# A nanobody against a DUF6504 domain-containing protein

This site on a DUF6504 domain-containing protein from unclassified Dehalococcoidia mixes tryptophans and aliphatic side chains with charged residues and exposed backbone. A binder has to cover the nonpolar surface while leaving the polar groups with partners or water. All structures and binding effects here are computed predictions, and none comes from an experiment.

Target sequence: MPVEFIGKPIEVKLSEDAAPVPVAFRLGRKEYKVADVLQQWEDHAFGQAIRGHGDWRSGPQRIYYRLRTTEGEVYEVYVEWLATRRQGRRRQEKSKWFAHRRIS

Starting nanobody (VHH): QVQLQESGGGLVQAGGSLRLSCAASGSNLSIVRADWDRQAPGKQRELVATIGLLGGTKYADSVKGRFTISRDNAKNTVYLQMNSLKPEDTAVYYCNAFALGPSGTITEYWGQGTQVTVSS

Co-folded model of the target and the binder:
């Protein structure tokens, strides 16, 4: 199966009785159930020395999940949030989930 | 209601050690990133150390090799082990954390600070 780039917002249901991991997601009109969480990793939009003033903390933060669905497809999804304090921004940051791509 | 509770500050002689703790109260949360900042009187607040969900760490140059950030996921607690303390480490230390809840939302939380004083 060819890799498909998606780049769309999704709704994610997380497990309730353990450390939260995705158990389902909705992409468009289709809901997917997660059979396995194959991998997770972190990414930072800006990497700078910890002494860097504000810039390291100003970019989006992401946690990626590679998921196998109960139908056998493999999707990559991520949650993104802005981990910075800037003049004019609320202290509480909004977070959003996205489907990144389908691997297989 | 989620709260961060810092502890472990105090007065210590130069060369000594302290361990700061930052405990998140609340159920069904995962800390995805936590930071320790500090602010000395008359100075700007500075980032001291950070730890990610999978345990990746970064440190300010001024504390590298002396301080260690760590986490205990079962307790939703983040630690800062501070060794070989110097008078210039005197500051209020703040914990800041981002946590993922069951709703899929990541929320930022702040502690009130704990005083660390290093005497010669």

Numbering is sequential along each chain, with no antibody scheme. Each mutant is made from, and compared with, the baseline: the best design so far.

## V32Y + T50E + L100I

In the starting binder, V32 in CDR1 rests against target I63 and W81, T50 in CDR2 against target W56, and L100 in CDR3 against target L14. Under V32Y + T50E + L100I, the interface is predicted to become much weaker, and the baseline stands.

The mutant has no reliable pose from which to read contacts. A bulky tyrosine, a charge beside tryptophan or the altered branching of isoleucine could each be responsible.

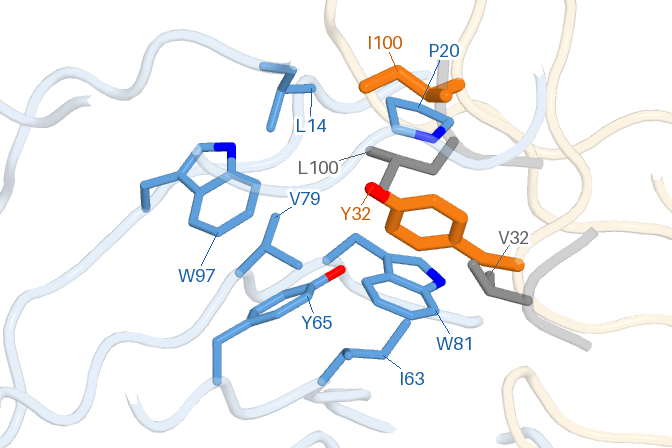
V32Y and L100I, with old side chains gray, new ones orange and target residues, including L14, I63 and W81, blue. Each close-up shows one of several predicted models, with close polar atoms joined by dashes; the discussion ignores those that don't recur across predictions.

## L100Q

Binder L100, which contacts target L14, becomes polar glutamine. Swapping in L100Q is expected to leave the nanobody a weaker binder, so leucine stays.

Q100 still reaches target L14, but binder N28 loses its hydrogen bond to the target E16 backbone. An amide probably pays for shedding water here and gets little back from a hydrocarbon neighbor.

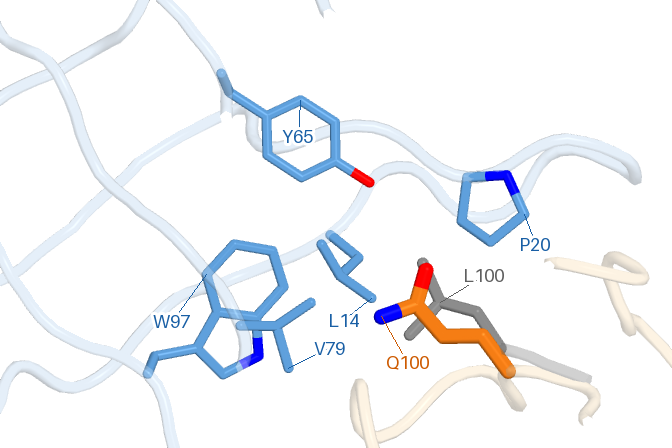
L100Q with target L14, P20, Y65, V79 and W97.

## T107K

Binder T107 in CDR3 only grazes target Q92. With T107K, predicted binding stays put, and the substitution is not kept.

The lysine finds no lasting partner, though binder L100 gains contact with target W97. The added charge probably remains in water.

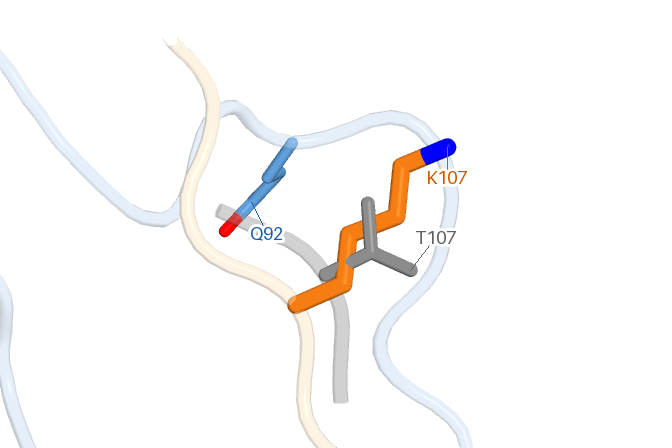
T107K with target Q92.

## N28R + L54F + G104S

Binder N28 in CDR1 hydrogen-bonds to the target E16 backbone. L54 in CDR2 touches target W41 and bonds through its backbone to target E42, while the backbone of G104 in CDR3 bonds to target W97. Under N28R + L54F + G104S, the modelled interface becomes neither stronger nor weaker, and the baseline is unchanged.

R28 keeps its bond and lies along target E16, D17 and A18. F54 covers target Q40, W41 and E42 but loses its backbone bond. S104 keeps its bond, adds one to the target V12 backbone and touches target L14. Binder L100 also reaches target W97. Gains and losses may cancel, or each may matter little.

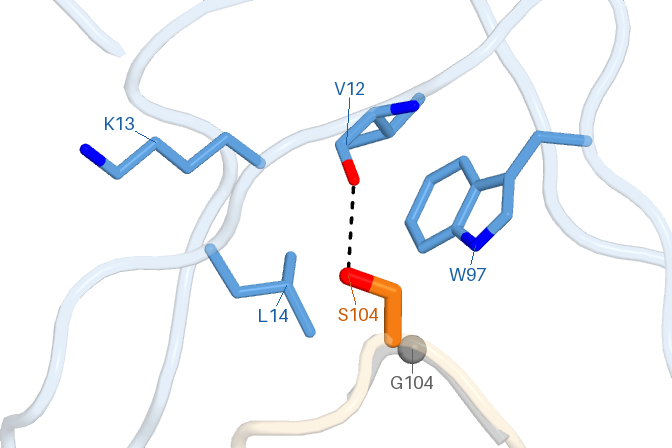
G104S with target V12, K13, L14 and W97.

## L100N

Binder L100, against target L14, becomes asparagine, which is similar in shape but polar. Predicted binding goes down sharply with L100N, and leucine is retained.

No dependable pose emerges. Since glutamine also does poorly, the likely cause is an amide on nonpolar surface, with the shorter asparagine offering even less hydrocarbon to compensate.

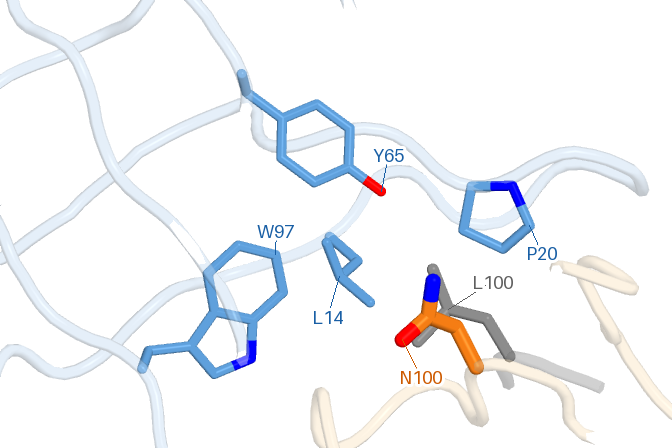
L100N with target L14, P20, Y65 and W97.

## G104A

Binder G104 has no side chain and holds target W97 through a backbone hydrogen bond. Swapping in G104A is predicted to make the nanobody a stronger binder, and this mutant becomes the baseline.

A104 keeps the bond and nestles against target L14 and W97, while binder L100 also gains contact with that tryptophan. The methyl group probably fills a small nonpolar gap, and alanine may also stiffen the loop.

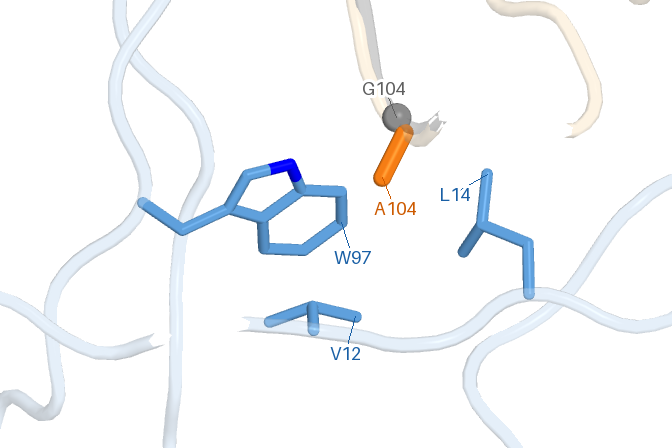
G104A with target V12, L14 and W97.

## K58D

Binder K58 in CDR2 lies against target W56. Under the charge reversal K58D, the computed interface is neither stronger nor weaker, so lysine stays in the baseline.

D58 contacts target F46 and I50 instead. This even trade suggests that the positive charge is dispensable.

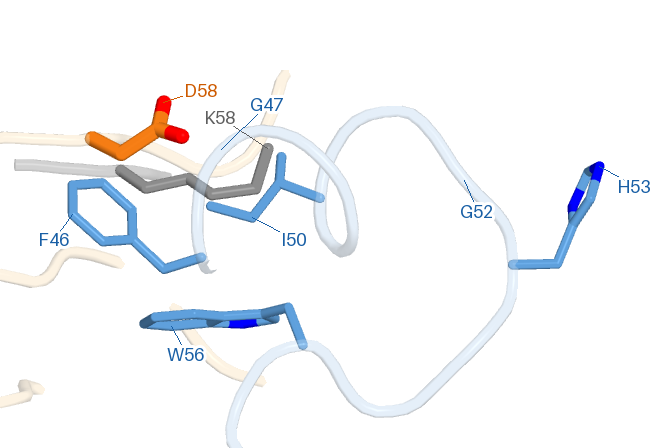
K58D with target residues including F46, I50 and W56.

## L29F

Binder L29 in CDR1 makes only glancing contact with target A18 and P20. Swapping in L29F is expected to give a stronger binder, and it joins G104A in the baseline.

F29 touches the same residues just as lightly. Elsewhere, binder framework residue D37 gains a salt bridge with target R85, and binder N28 loses its bond to target E16. The local contacts do not explain the gain, though the ring may influence how CDR1 sits.

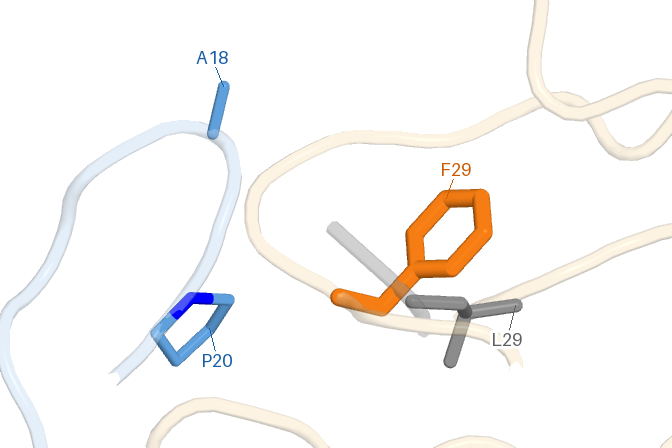
L29F with target A18 and P20.

## F29P

Binder F29, at the edge of target A18 and P20, becomes proline. With F29P, predicted binding goes down, so phenylalanine remains.

P29 only brushes target A18. Binder S30 now meets target P20, and the salt bridge from binder D37 to target R85 disappears. Proline restricts the backbone and lacks an amide hydrogen, so it may reshape the loop unfavorably.

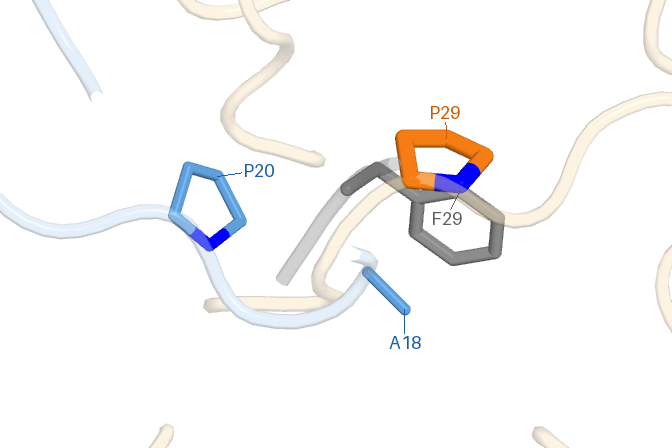
F29P with target A18 and P20.

## L54T

Binder L54 contacts target W41 and E42, with a backbone hydrogen bond to the latter. Under L54T, the interface is predicted to be about as strong as before, and the substitution is not adopted.

T54 preserves these contacts and adds a hydrogen bond to target E42, while binder N28 regains its bond to target E16. Such bonds may merely replace those made with water.

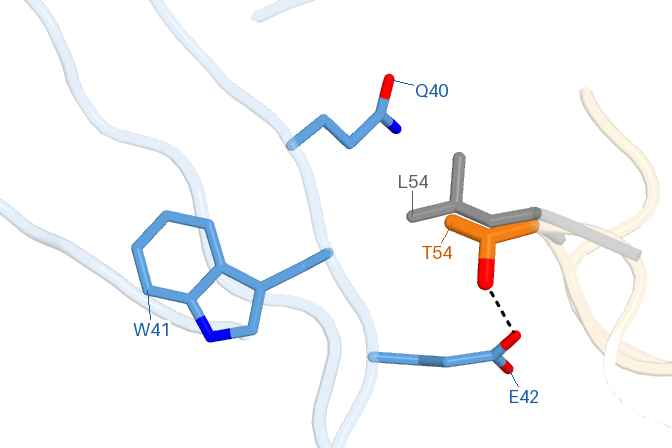
L54T with target Q40, W41 and E42.

## F98I

Binder F98 in CDR3 sits against target W81 and A83. Swapping in F98I is predicted to leave a far weaker binder, and the baseline holds.

I98 touches only target W81, and the pose shifts. Binder R33 loses its hold on target R57, including a hydrogen bond to that residue's backbone, and binder D37 loses its salt bridge with target R85. The flat ring probably helps seat the whole nanobody in a way that a shorter, branched side chain cannot.

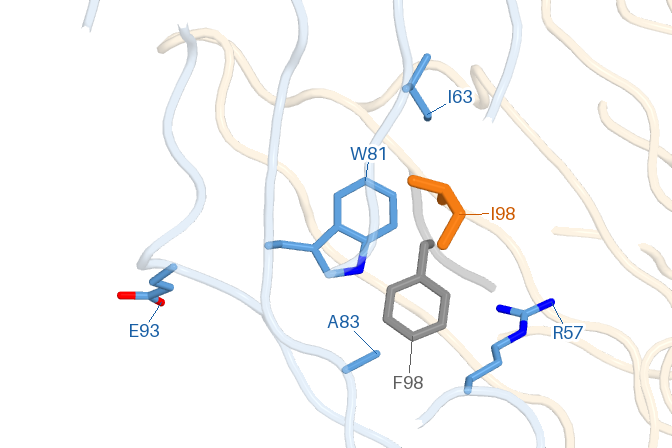
F98I with target R57, I63, W81, A83 and E93.

## G56V

Binder G56 in CDR2 scarcely reaches target E42 and F46. Computed binding stays level with G56V, so glycine is kept.

V56 leans on target E42 and hydrogen-bonds to it through the backbone, and binder R45 meets target R85. These added contacts bring no evident benefit, possibly because valine constrains a backbone suited to glycine.

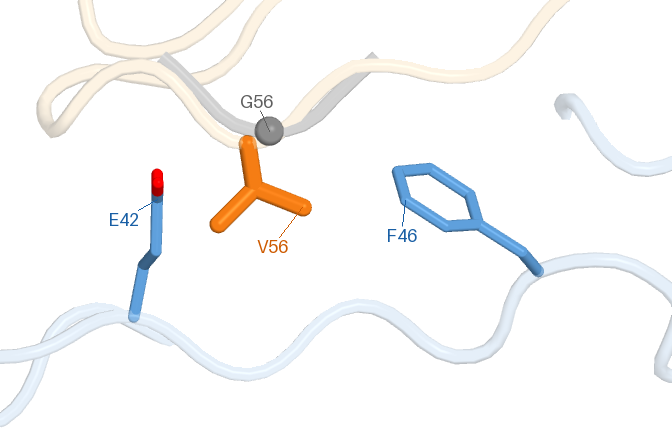
G56V with target E42 and F46.

## G101L

Binder G101 in CDR3 lies just within reach of target L14. Under G101L, the modelled interface neither strengthens nor weakens, and the baseline is unchanged.

Leucine only skims target L14 and P20, so it probably buries little surface. Elsewhere, binder N28 and F29 gain contacts around target E16 and A18, while binder D37, L54 and L100 lose contacts with target R85, E42 and W97, respectively.

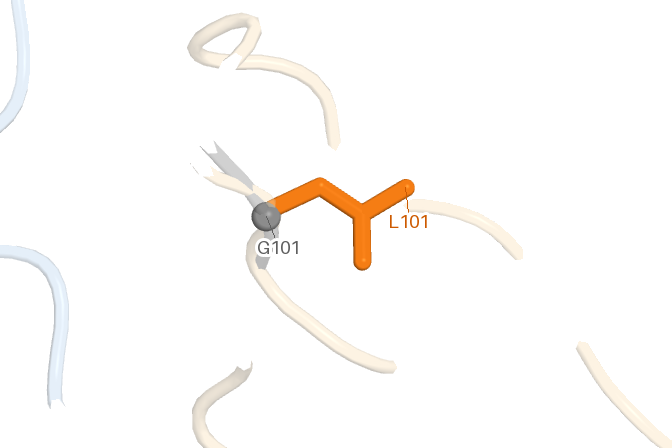
G101L, with no target residue close enough to be drawn.

## F98Y

Binder F98, against target W81 and A83, gains a hydroxyl group. Swapping in F98Y is expected to leave an equally good binder, and phenylalanine stays.

Y98 keeps the same partners. Set beside the isoleucine result, this suggests that the aromatic ring is what matters and that the hydroxyl is simply tolerated.

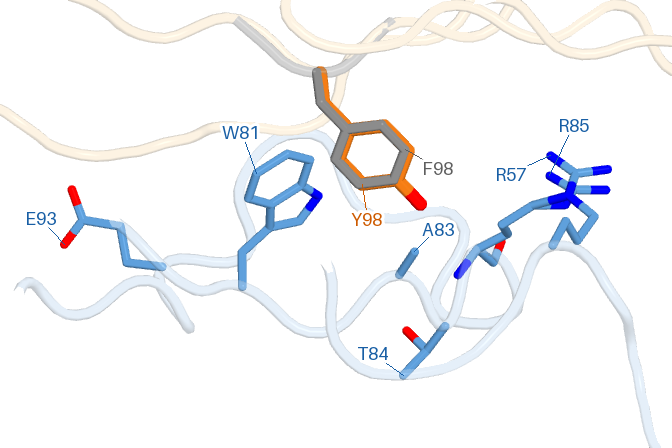
F98Y with target residues including W81, A83 and R85.

## G52K + K58G + P102V

In CDR2, binder G52 grazes target E42 and K58 rests on target W56. In CDR3, P102 grazes target L14. With G52K + K58G + P102V, predicted binding goes up, and all three substitutions enter the baseline.

K52 lies along target E42 and hydrogen-bonds to target H44, G58 largely lets go of target W56, and V102 meets target E16 and P20. Binder N28 and F29 also gain hydrogen bonds to the target backbone from E16 to A18. Lysine may suit its acidic neighbor, and valine may let CDR3 settle closer, but no single substitution can be credited.

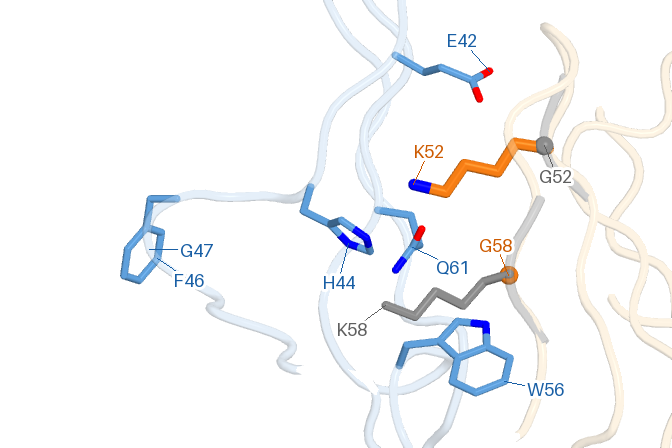
G52K and K58G with target residues including E42, H44 and W56.

## G58D

Binder G58 has only faint contact with target W56. Under G58D, the interface is predicted to become neither stronger nor weaker, so glycine remains.

D58 restores contact with target W56, and binder D35 gains a salt bridge with target R85. As with K58D, the side chain here appears to matter little.

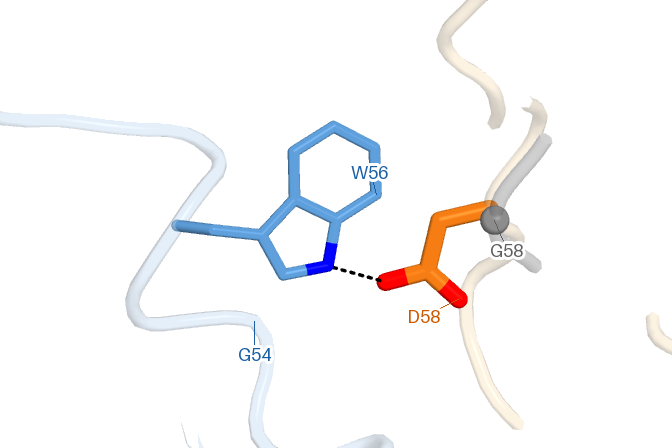
G58D with target G54 and W56.

## N28H + V32I + L53T

Binder N28 bonds to the backbone of target E16 and D17 and rests against the latter. Binder V32 contacts target I63 and W81, and L53 in CDR2 touches target I63 while its backbone bonds to target E42. Swapping in N28H + V32I + L53T is predicted to give a weaker binder, and none is kept.

The hydrogen bonds at these positions survive and I32 keeps its partners, but H28 no longer rests against target D17 and T53 loses target I63. Binder R33 releases target R57, while binder L47 gains target I50. Lost nonpolar cover at position 53 is a plausible cause, though it is not isolated.

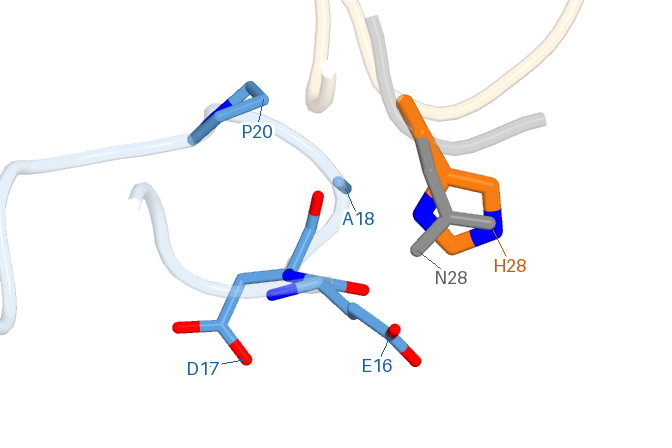
N28H with target E16, D17, A18 and P20.

## L29F + G52K + K58G + P102V + G104A

The best design overall carries these five substitutions. It is predicted to bind far better than the starting nanobody, with a confidently modelled interface.

Final sequence: QVQLQESGGGLVQAGGSLRLSCAASGSNFSIVRADWDRQAPGKQRELVATIKLLGGTGYADSVKGRFTISRDNAKNTVYLQMNSLKPEDTAVYYCNAFALGVSATITEYWGQGTQVTVSS

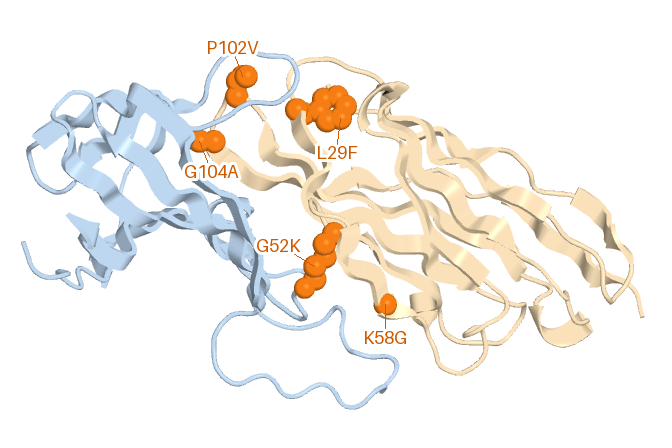
The final complex, with the target pale blue, the binder pale orange and side chains that differ from the start as orange spheres.

## What this target wants from a binder

The predictions favor a nonpolar core built around CDR3. They call for an aromatic ring at binder position 98 against target W81 and A83, and for leucine at 100 and a small alanine at 104 against target L14 and W97. Binder V32, L53 and I106 extend this cover over target I63, V79 and W81, and binder L47 and T50 meet target W56, although none of these is tested alone.

Around the core, the favored design uses backbone hydrogen bonds to target A18, E42, S95 and W97, and pairs binder D35 and D37 with target R57. Phenylalanine is favored at binder position 29, and K52, G58 and V102 are favored as a set. Binder positions 54, 56, 58, 101 and 107 tolerate the substitutions tried.

The predictions argue against amides at binder position 100, loss of the ring at 98 and proline at 29. Extra peripheral contacts often leave predicted binding unchanged, so the fit of the nonpolar core comes first.